The target was the N-terminal Ras-GEF domain-containing protein from Cavia porcellus.

Target sequence: MFSCCFPKREGSGHKSWWREGVIRRLRADMLKELVDNLVPAHLRRDPFFVPAFLAIYRRFATTRQVLDLLFLRYQSFLPDSEEDEQNKSALSSILETWLLQYPGDFCQHPDMDNLKQIVAYAFLNLSDSDIILQACRLWAQ

Starting antibody Fv, heavy chain (HC) and light chain (LC): VH: QVQLVQSGAEVKKPGASVKVSCKAFGYIFMRRRIHWVRQAPGQGLEWVGWIDPFKGQTNYAQKFQGRVTMTRDTSISTAYMELSRLRSDDTAVYYCARKQRYTNASDIWGQGTMVTVSS VL: DIQMTQSPSSVSASVGDRVTIACRASESVKTYLNWYQQRPGKAPQLLIYAADKLESGVPSRFSGSGSGTDFTLTINSLQPEDFATYYCQQSNKTPHTFGGGTKLEIK

Backbone model:
Amino acid sequence: MFSCCFPKREGSGHKSWWREGVIRRLRADMLKELVDNLVPAHLRRDPFFVPAFLAIYRRFATTRQVLDLLFLRYQSFLPDSEEDEQNKSALSSILETWLLQYPGDFCQHPDMDNLKQIVAYAFLNLSDSDIILQACRLWAQ
Amino acid sequence: QVQLVQSGAEVKKPGASVKVSCKAFGYIFMRRRIHWVRQAPGQGLEWVGWIDPFKGQTNYAQKFQGRVTMTRDTSISTAYMELSRLRSDDTAVYYCARKQRYTNASDIWGQGTMVTVSS
Amino acid sequence: DIQMTQSPSSVSASVGDRVTIACRASESVKTYLNWYQQRPGKAPQLLIYAADKLESGVPSRFSGSGSGTDFTLTINSLQPEDFATYYCQQSNKTPHTFGGGTKLEIK
Repeated sequence: MFSCCFPKREGSGHKSWWREGVIRRLRADMLKELVDNLVPAHLRRDPFFVPAFLAIYRRFATTRQVLDLLFLRYQSFLPDSEEDEQNKSALSSILETWLLQYPGDFCQHPDMDNLKQIVAYAFLNLSDSDIILQACRLWAQ
Repeated sequence: QVQLVQSGAEVKKPGASVKVSCKAFGYIFMRRRIHWVRQAPGQGLEWVGWIDPFKGQTNYAQKFQGRVTMTRDTSISTAYMELSRLRSDDTAVYYCARKQRYTNASDIWGQGTMVTVSS
Repeated sequence: DIQMTQSPSSVSASVGDRVTIACRASESVKTYLNWYQQRPGKAPQLLIYAADKLESGVPSRFSGSGSGTDFTLTINSLQPEDFATYYCQQSNKTPHTFGGGTKLEIK
């Protein structure tokens, strides 16, 4: 199903539930690696990785899965760390771009769970960003 | 407009305490840390510490540890710095300043509060 | 604490001149170095952050450079409003120490 992100699997004679368990684990590991690269790629000024990821990730992951991994990787920031300030800046830019260019990812009627997740995270961790304002504008639509 | 407005000048005797206020306008107070910096007459700038208005967390320069207390009242968008056991060398202008969005630079400064400590 | 040394402590210059102010840190502060302008009787104002990034609204005649321990602020084509005291500040480690200042006076 996520065939574009995973190599072809060769059968070993095991029942399908074993293969599904291994494939699911490999998918999770690959997704985590891709998500963990979003901020570093932005900081390196890679013009392709972040736009490409945001364009295609729905083929192999849900928006919730990506948000969960992203916010777990950046669950807290050291208050005096300039490195973490740069991480916040990159993360804010990525989320702002995501909200702007793919608003459909956050319009999950009736609960709007993905939008609520971003707002909660930004309120606690990215308080200086425009993410909350952008989310409120999207919600009002 | 975005601005920080501080309380008026204070004259104190040695051993007293002073509490300076810093009211924020034009932005969401809880979103940005507030730094405190002082400047003795004719001297340079000295960092005192910061407060995170959201969590109330503080960080003080070691020189002031035990004598300075930073607090805030989020309902009126106001930060406070209290300095106790004042000495004559605490005579200075005390500034509050807002942390820049993604650096530890200070992008908006209050007008300053002169605290004079004299016997 | 990281010591910040500014030089010169003062400089006299004329409108139109190019002025360079140096700031040296006692240990590497990477690029986490800020510059402020303070006019007499006024609060400091941010000019440059992250060594070389111009704050919004600051004229392009101001520029910053450097990394590690050695930093400079340059003012091209000095204007009457630029006569002030300039401070560098490292923000790599608390306390966020300032340089001693450089007073720029009209000749």

All structures and outcomes described here were predicted by computation, and none was measured in an experiment.

## Variant 1: HC Tyr102

The first swap was HC Tyr102 to Leu in CDR-H3, with residues numbered sequentially along each chain. In the starting design, which served as the baseline, this tyrosine lay against target Lys88 and Ser89 and hydrogen-bonded to Ser92.

Predicted binding was far weaker, and the swap was dropped. The variant could not be placed reliably on the target, but leucine may have been too small to replace a ring against this helix.

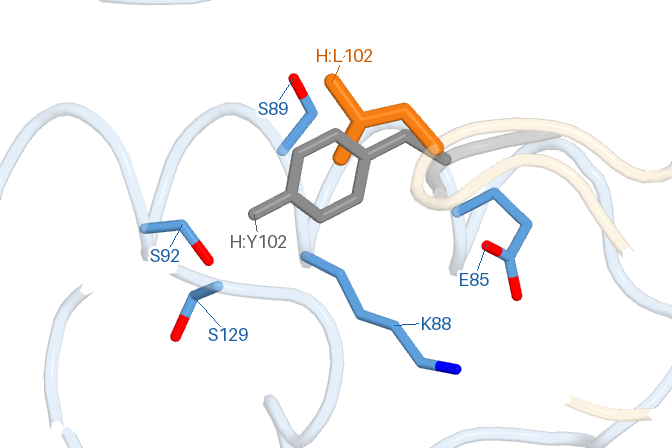
HC Tyr102 to Leu, overlaid on the baseline pose, with the old side chain gray, the new one orange and target residues including Lys88, Ser89 and Ser92 blue. The close-ups each come from a single predicted structure, whose polar contacts are dashed; the description keeps to bonds found in a majority of the models.

## Variant 2: HC Arg31 and LC Tyr32

This variant combined HC Arg31 to Tyr in CDR-H1 with LC Tyr32 to Asn in CDR-L1. The arginine had hydrogen-bonded to the backbone of the target loop at Ser127, Asp128 and Ser129, while LC Tyr32 had rested on target Glu82.

Predicted affinity fell sharply, so the baseline stood. No dependable pose emerged, and this pair alone could not show which swap was responsible.

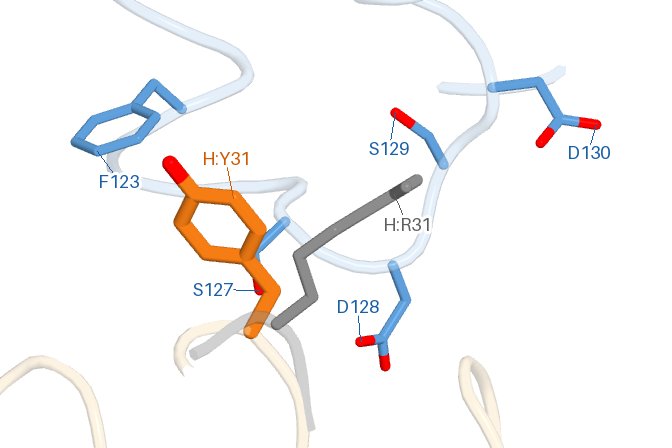
HC Arg31 to Tyr, overlaid on the baseline pose near target Phe123, Ser127, Asp128 and Ser129.

## Variant 3: HC Arg32

The swap HC Arg32 to Lys altered a CDR-H1 residue that sat against target Asp128 and formed a salt bridge with it.

It was predicted to be strongly deleterious and was not kept. The binding geometry was uncertain. Since lysine preserved the charge, the reach or shape of arginine's guanidinium group probably mattered in this baseline.

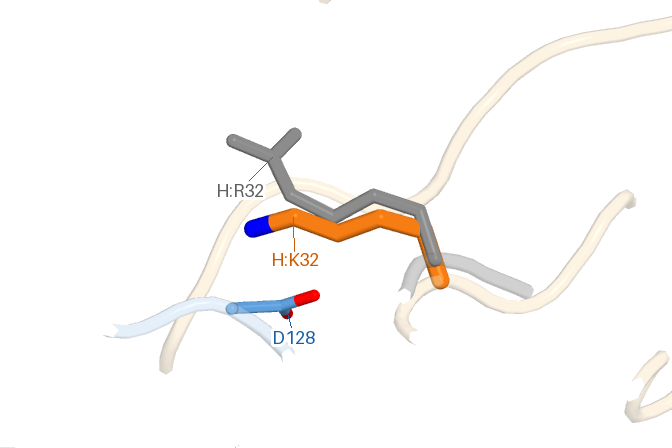
HC Arg32 to Lys, overlaid on the baseline pose beside target Asp128.

## Variant 4: HC Trp50

In CDR-H2, HC Trp50 to Glu replaced a ring that covered target Pro79 and Asp80 and hydrogen-bonded to the latter.

Predicted binding became much weaker, and tryptophan stayed. There was no trustworthy pose to inspect, but glutamate plausibly gave up the broad contact with proline while bringing a negative charge close to target Asp80.

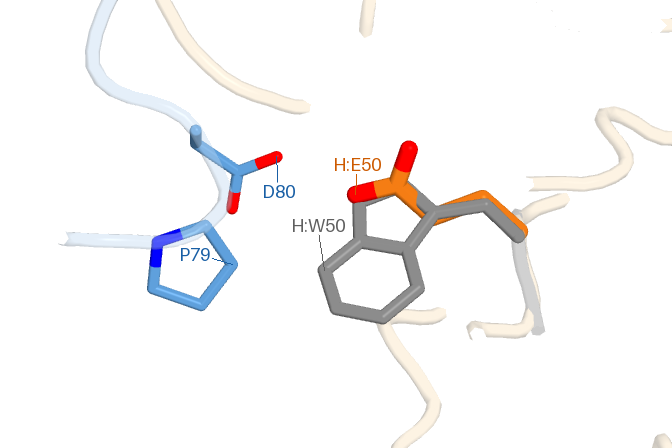
HC Trp50 to Glu, overlaid on the baseline pose beside target Pro79 and Asp80.

## Variant 5: HC Arg31

Here HC Arg31 to Tyr was made alone, again replacing the side chain that bonded to the target backbone from Ser127 to Ser129.

Predicted affinity fell steeply, leaving the baseline unchanged. Although the pose was unresolved, tyrosine probably could not reproduce arginine's spread of hydrogen-bond donors. This swap was enough to account for a large loss in variant 2, and the effect of LC Tyr32 to Asn remained unknown.

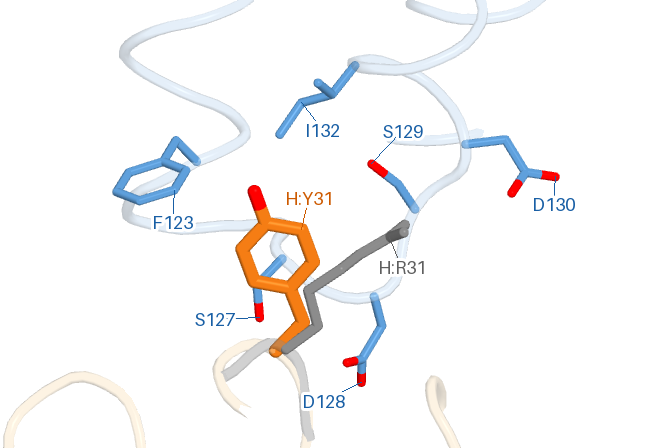
HC Arg31 to Tyr, overlaid on the baseline pose near target Ser127 through Asp130 and Ile132.

## Variant 6: HC Arg31 and HC Arg101

HC Arg31 to Lys was paired with HC Arg101 to Glu in CDR-H3. Both arginines had touched the target loop around Asp128, and HC Arg101 had also formed salt bridges with target Glu96 and Asp130.

The pair was predicted to be highly deleterious and was discarded. No reliable complex was obtained. Repulsion between the new glutamate and this acidic patch was a reasonable explanation, though the lysine may also have contributed.

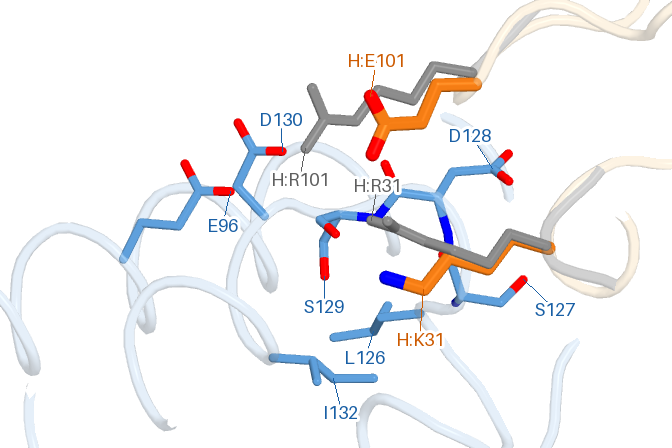
HC Arg31 to Lys and HC Arg101 to Glu, overlaid on the baseline pose near target Glu96, Ser127, Asp128 and Asp130.

## Variant 7: HC Asn104

The next swap was HC Asn104 to Phe in CDR-H3. The asparagine had hydrogen-bonded to the backbone of target Asp80 and lain against Glu82, to which its own backbone also bonded.

Predicted binding was far stronger, and this variant became the baseline. Phenylalanine kept the backbone bond and spread across target Asp80, Ser81, Glu82 and Glu85. Nearby, LC Tyr32 gained packing and a hydrogen bond with target Glu83. The wider contact probably outweighed the lost hydrogen bond, since even acidic residues offer carbon atoms for a ring to rest on.

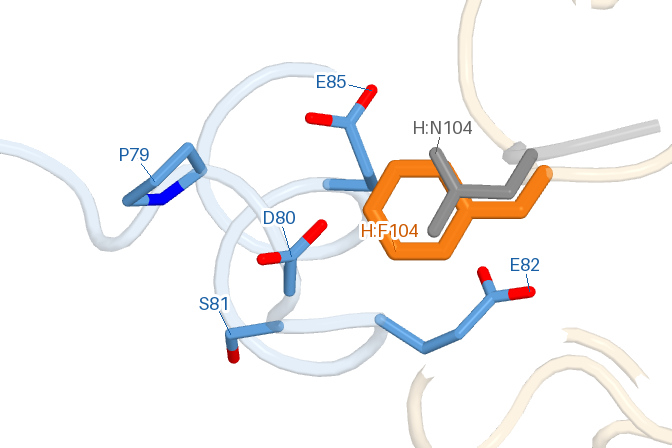
HC Asn104 to Phe among target Asp80, Ser81, Glu82 and Glu85.

## Variant 8: HC Tyr102 and LC Ser91

HC Tyr102 to Phe came with LC Ser91 to Thr in CDR-L3. The tyrosine had contacted target Lys88 and Ser89, hydrogen-bonded to Ser92 and made a backbone bond to Gln86. LC Ser91 had hydrogen-bonded to target Glu82.

Predicted affinity rose, and both swaps were carried forward. Phenylalanine lost the bond to target Ser92, kept the other contacts and also reached Asp128 and Ser129. Threonine preserved the bond to target Glu82, and HC Lys99 gained a salt bridge with target Asp128. The tyrosine hydroxyl thus seemed dispensable, although neither swap could be credited separately.

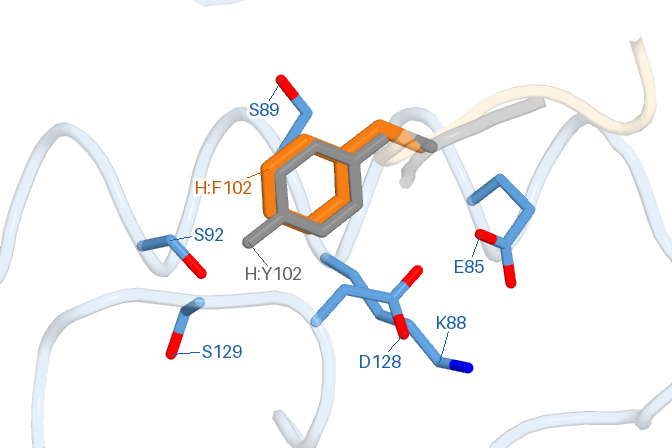
HC Tyr102 to Phe near target Lys88, Ser89, Ser92, Asp128 and Ser129.

## Variant 9: HC Gln100 and HC Arg101

Neighbours in CDR-H3 changed together: HC Gln100 to Lys and HC Arg101 to Lys. The glutamine had only grazed target Asp128. The arginine had leaned on Asp128, bonded to its backbone and formed a salt bridge with target Asp130.

The combination was predicted to be beneficial and became the baseline. HC Lys100 remained marginal, while HC Lys101 kept the packing and salt bridge but lost the backbone bond. Elsewhere, HC Arg31 and HC Phe102 gained backbone hydrogen bonds to target Ser127 and Asp128, respectively, and HC Phe54 gained contact with target Leu124. Extra positive charge near an acidic loop, or a small resettling of the interface, may have helped.

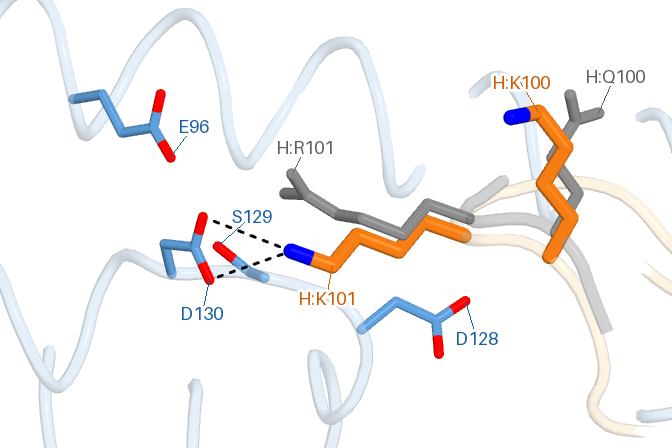
HC Gln100 to Lys and HC Arg101 to Lys near target Glu96, Asp128, Ser129 and Asp130.

## Variant 10: HC Phe102 and HC Phe104

This variant carried HC Phe102 to Ile and HC Phe104 to Gly. The first ring had spanned target Lys88, Ser89, Asp128 and Ser129, and the second had covered target Asp80 through Glu82 as well as Glu85.

Predicted binding was much weaker, so both phenylalanines were retained. Modelling did not settle on a pose. Lost aromatic surface was a likely cause, and glycine may also have loosened CDR-H3.

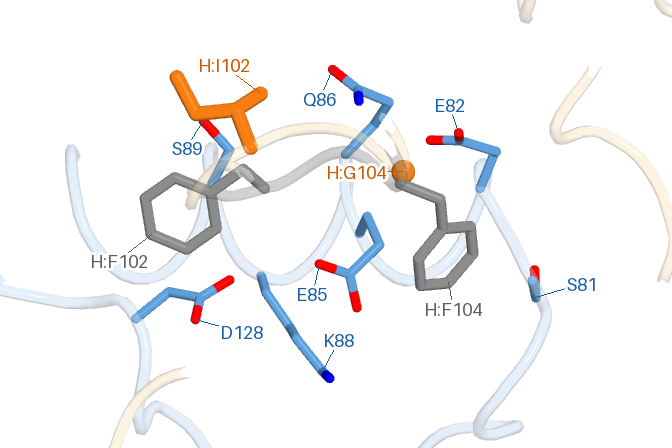
HC Phe102 to Ile and HC Phe104 to Gly, overlaid on the baseline pose near target Glu82, Glu85, Lys88, Ser89 and Asp128.

## Variant 11: HC Arg31 and HC Lys101

The swaps were HC Arg31 to Asn and HC Lys101 to Tyr. In this baseline, the arginine held target Ser127 through packing and hydrogen bonds, and the lysine touched target Asp128 while pairing with Asp130.

A large fall in predicted affinity followed, and neither swap was kept. Asparagine merely brushed target Ser127 and Asp128. Tyrosine stayed against Asp128 without the salt bridge, and HC Phe102 lost contact with target Ser129. Removing both positive side chains probably loosened the hold on this acidic loop.

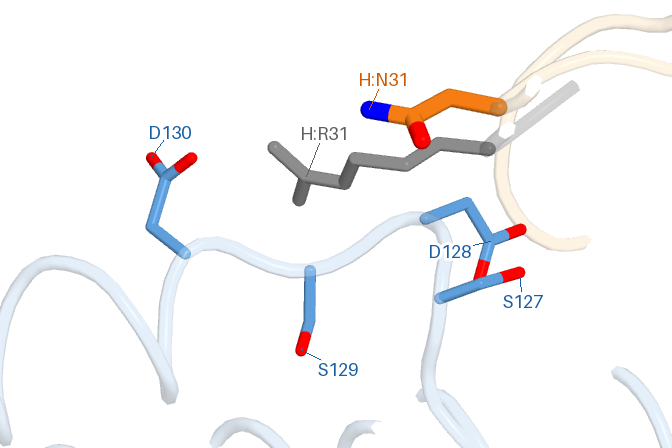
HC Arg31 to Asn beside target Ser127, Asp128, Ser129 and Asp130.

## Variant 12: HC Phe104 and LC Thr91

HC Phe104 to His was combined with LC Thr91 to Arg. The phenylalanine had lain across target Asp80, Ser81, Glu82 and Glu85, and the threonine had hydrogen-bonded to Glu82.

Together they were predicted to be strongly deleterious, and the baseline held. Histidine kept most of the ring contacts and bonded to the backbone of target Pro79, but no longer covered Ser81. Arginine lost the Glu82 bond and scarcely reached target Asp80, while HC Arg31 lost a backbone bond to target Ser127. A more polar ring, a bulky arginine that formed no salt bridge, or both may have spoiled the fit.

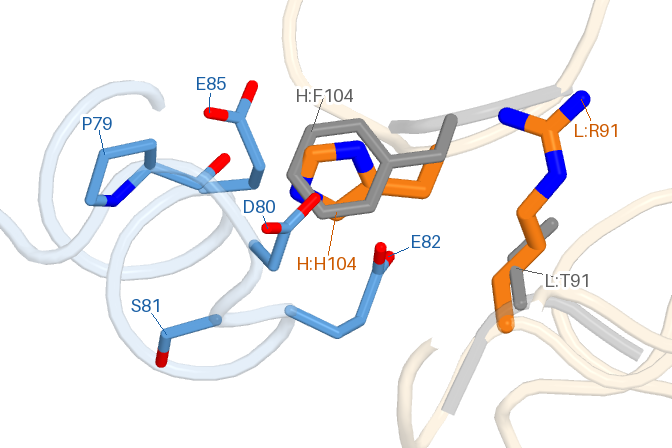
HC Phe104 to His and LC Thr91 to Arg near target Pro79, Asp80, Ser81, Glu82 and Glu85.

## Variant 13: HC Arg31 and HC Thr103

HC Arg31 to Lys accompanied HC Thr103 to Asn in CDR-H3. The arginine had packed and bonded with target Ser127, and the threonine had hydrogen-bonded to target Glu82.

Predicted binding was weaker, and the pair was set aside. Lysine still touched target Ser127 but bonded to the backbone of Ser129 instead, while asparagine only skimmed target Glu82 and Glu85. HC Lys101 gained a bond to the backbone of target Asp128, and HC Phe54 lost contact with target Leu124. The new bonds apparently did not make up for the losses.

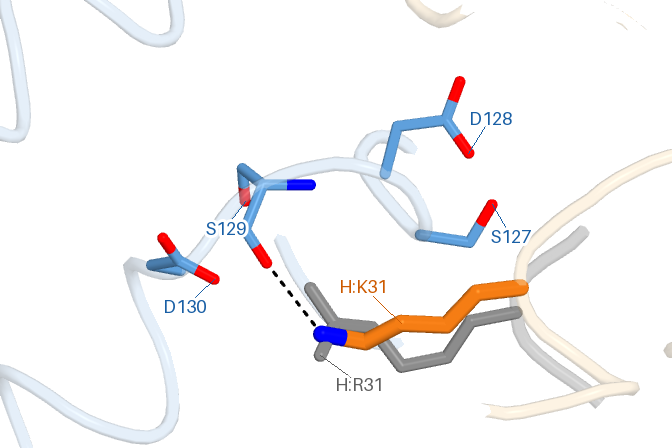
HC Arg31 to Lys beside target Ser127, Asp128, Ser129 and Asp130.

## Variant 14: HC Phe54 and HC Lys101

This variant joined HC Phe54 to Tyr in CDR-H2 with HC Lys101 to Tyr. The phenylalanine had rested on target Phe123 and Leu124, and the lysine had touched target Asp128 and formed a salt bridge with Asp130.

Predicted affinity fell, so the baseline remained. HC Tyr54 kept only its contact with target Phe123. HC Tyr101 lay on target Asp128 and bonded to its backbone, but the salt bridge was gone. That loss, shared with variant 11, suggested a preference for positive charge here, although this swap was never made alone.

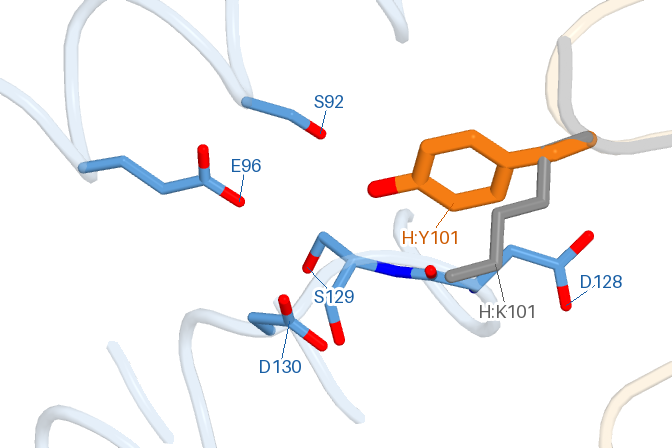
HC Lys101 to Tyr near target Glu96, Asp128, Ser129 and Asp130.

## What the predictions favored

Variant 9 ranked best overall, with far stronger predicted binding than the start. It carried HC Gln100 to Lys, HC Arg101 to Lys, HC Tyr102 to Phe, HC Asn104 to Phe and LC Ser91 to Thr.

Final sequence: VH: QVQLVQSGAEVKKPGASVKVSCKAFGYIFMRRRIHWVRQAPGQGLEWVGWIDPFKGQTNYAQKFQGRVTMTRDTSISTAYMELSRLRSDDTAVYYCARKKKFTFASDIWGQGTMVTVSS VL: DIQMTQSPSSVSASVGDRVTIACRASESVKTYLNWYQQRPGKAPQLLIYAADKLESGVPSRFSGSGSGTDFTLTINSLQPEDFATYYCQQTNKTPHTFGGGTKLEIK

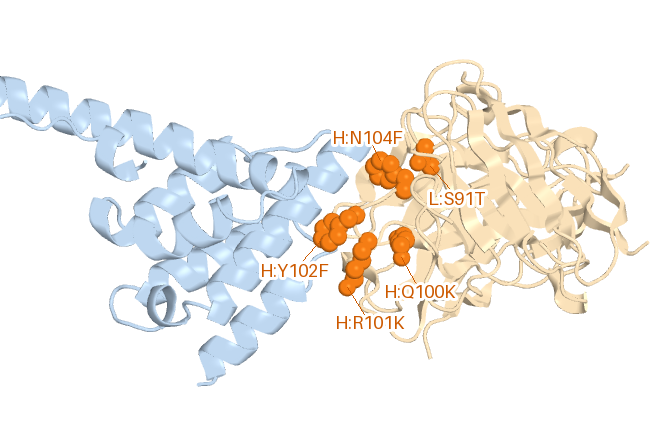
The whole final complex, with the target pale blue, the binder pale orange and the side chains that differ from the start as orange spheres.

On this largely acidic site, the predictions favored aromatic packing surrounded by well-placed positive charges. Phenylalanine at HC 104, over target Asp80 to Glu82 and Glu85, was the only gain traced to a single swap. Rings were also favored at HC 102, between the target's Lys88 helix and Asp128 loop, and at HC 50, over target Pro79. HC Phe54 covered target Phe123 and Leu124.

Around target Ser127 to Asp130, the preferred design used arginine at HC 31 for hydrogen bonds and lysines at HC 99 and 101 for salt bridges. Arginine was preferred to lysine at HC 32 in the starting design, though it was not among the final contacts. Small hydroxyl side chains at HC 103 and LC 91 suited target Glu82.

The predictions argued against acidic residues at HC 50 or 101, nonaromatic residues at HC 102 or 104, replacement of HC Arg31 and a bulky residue at LC 91. Advice drawn only from paired swaps, as at HC 54, 101 and 103 and LC 91, was the least certain.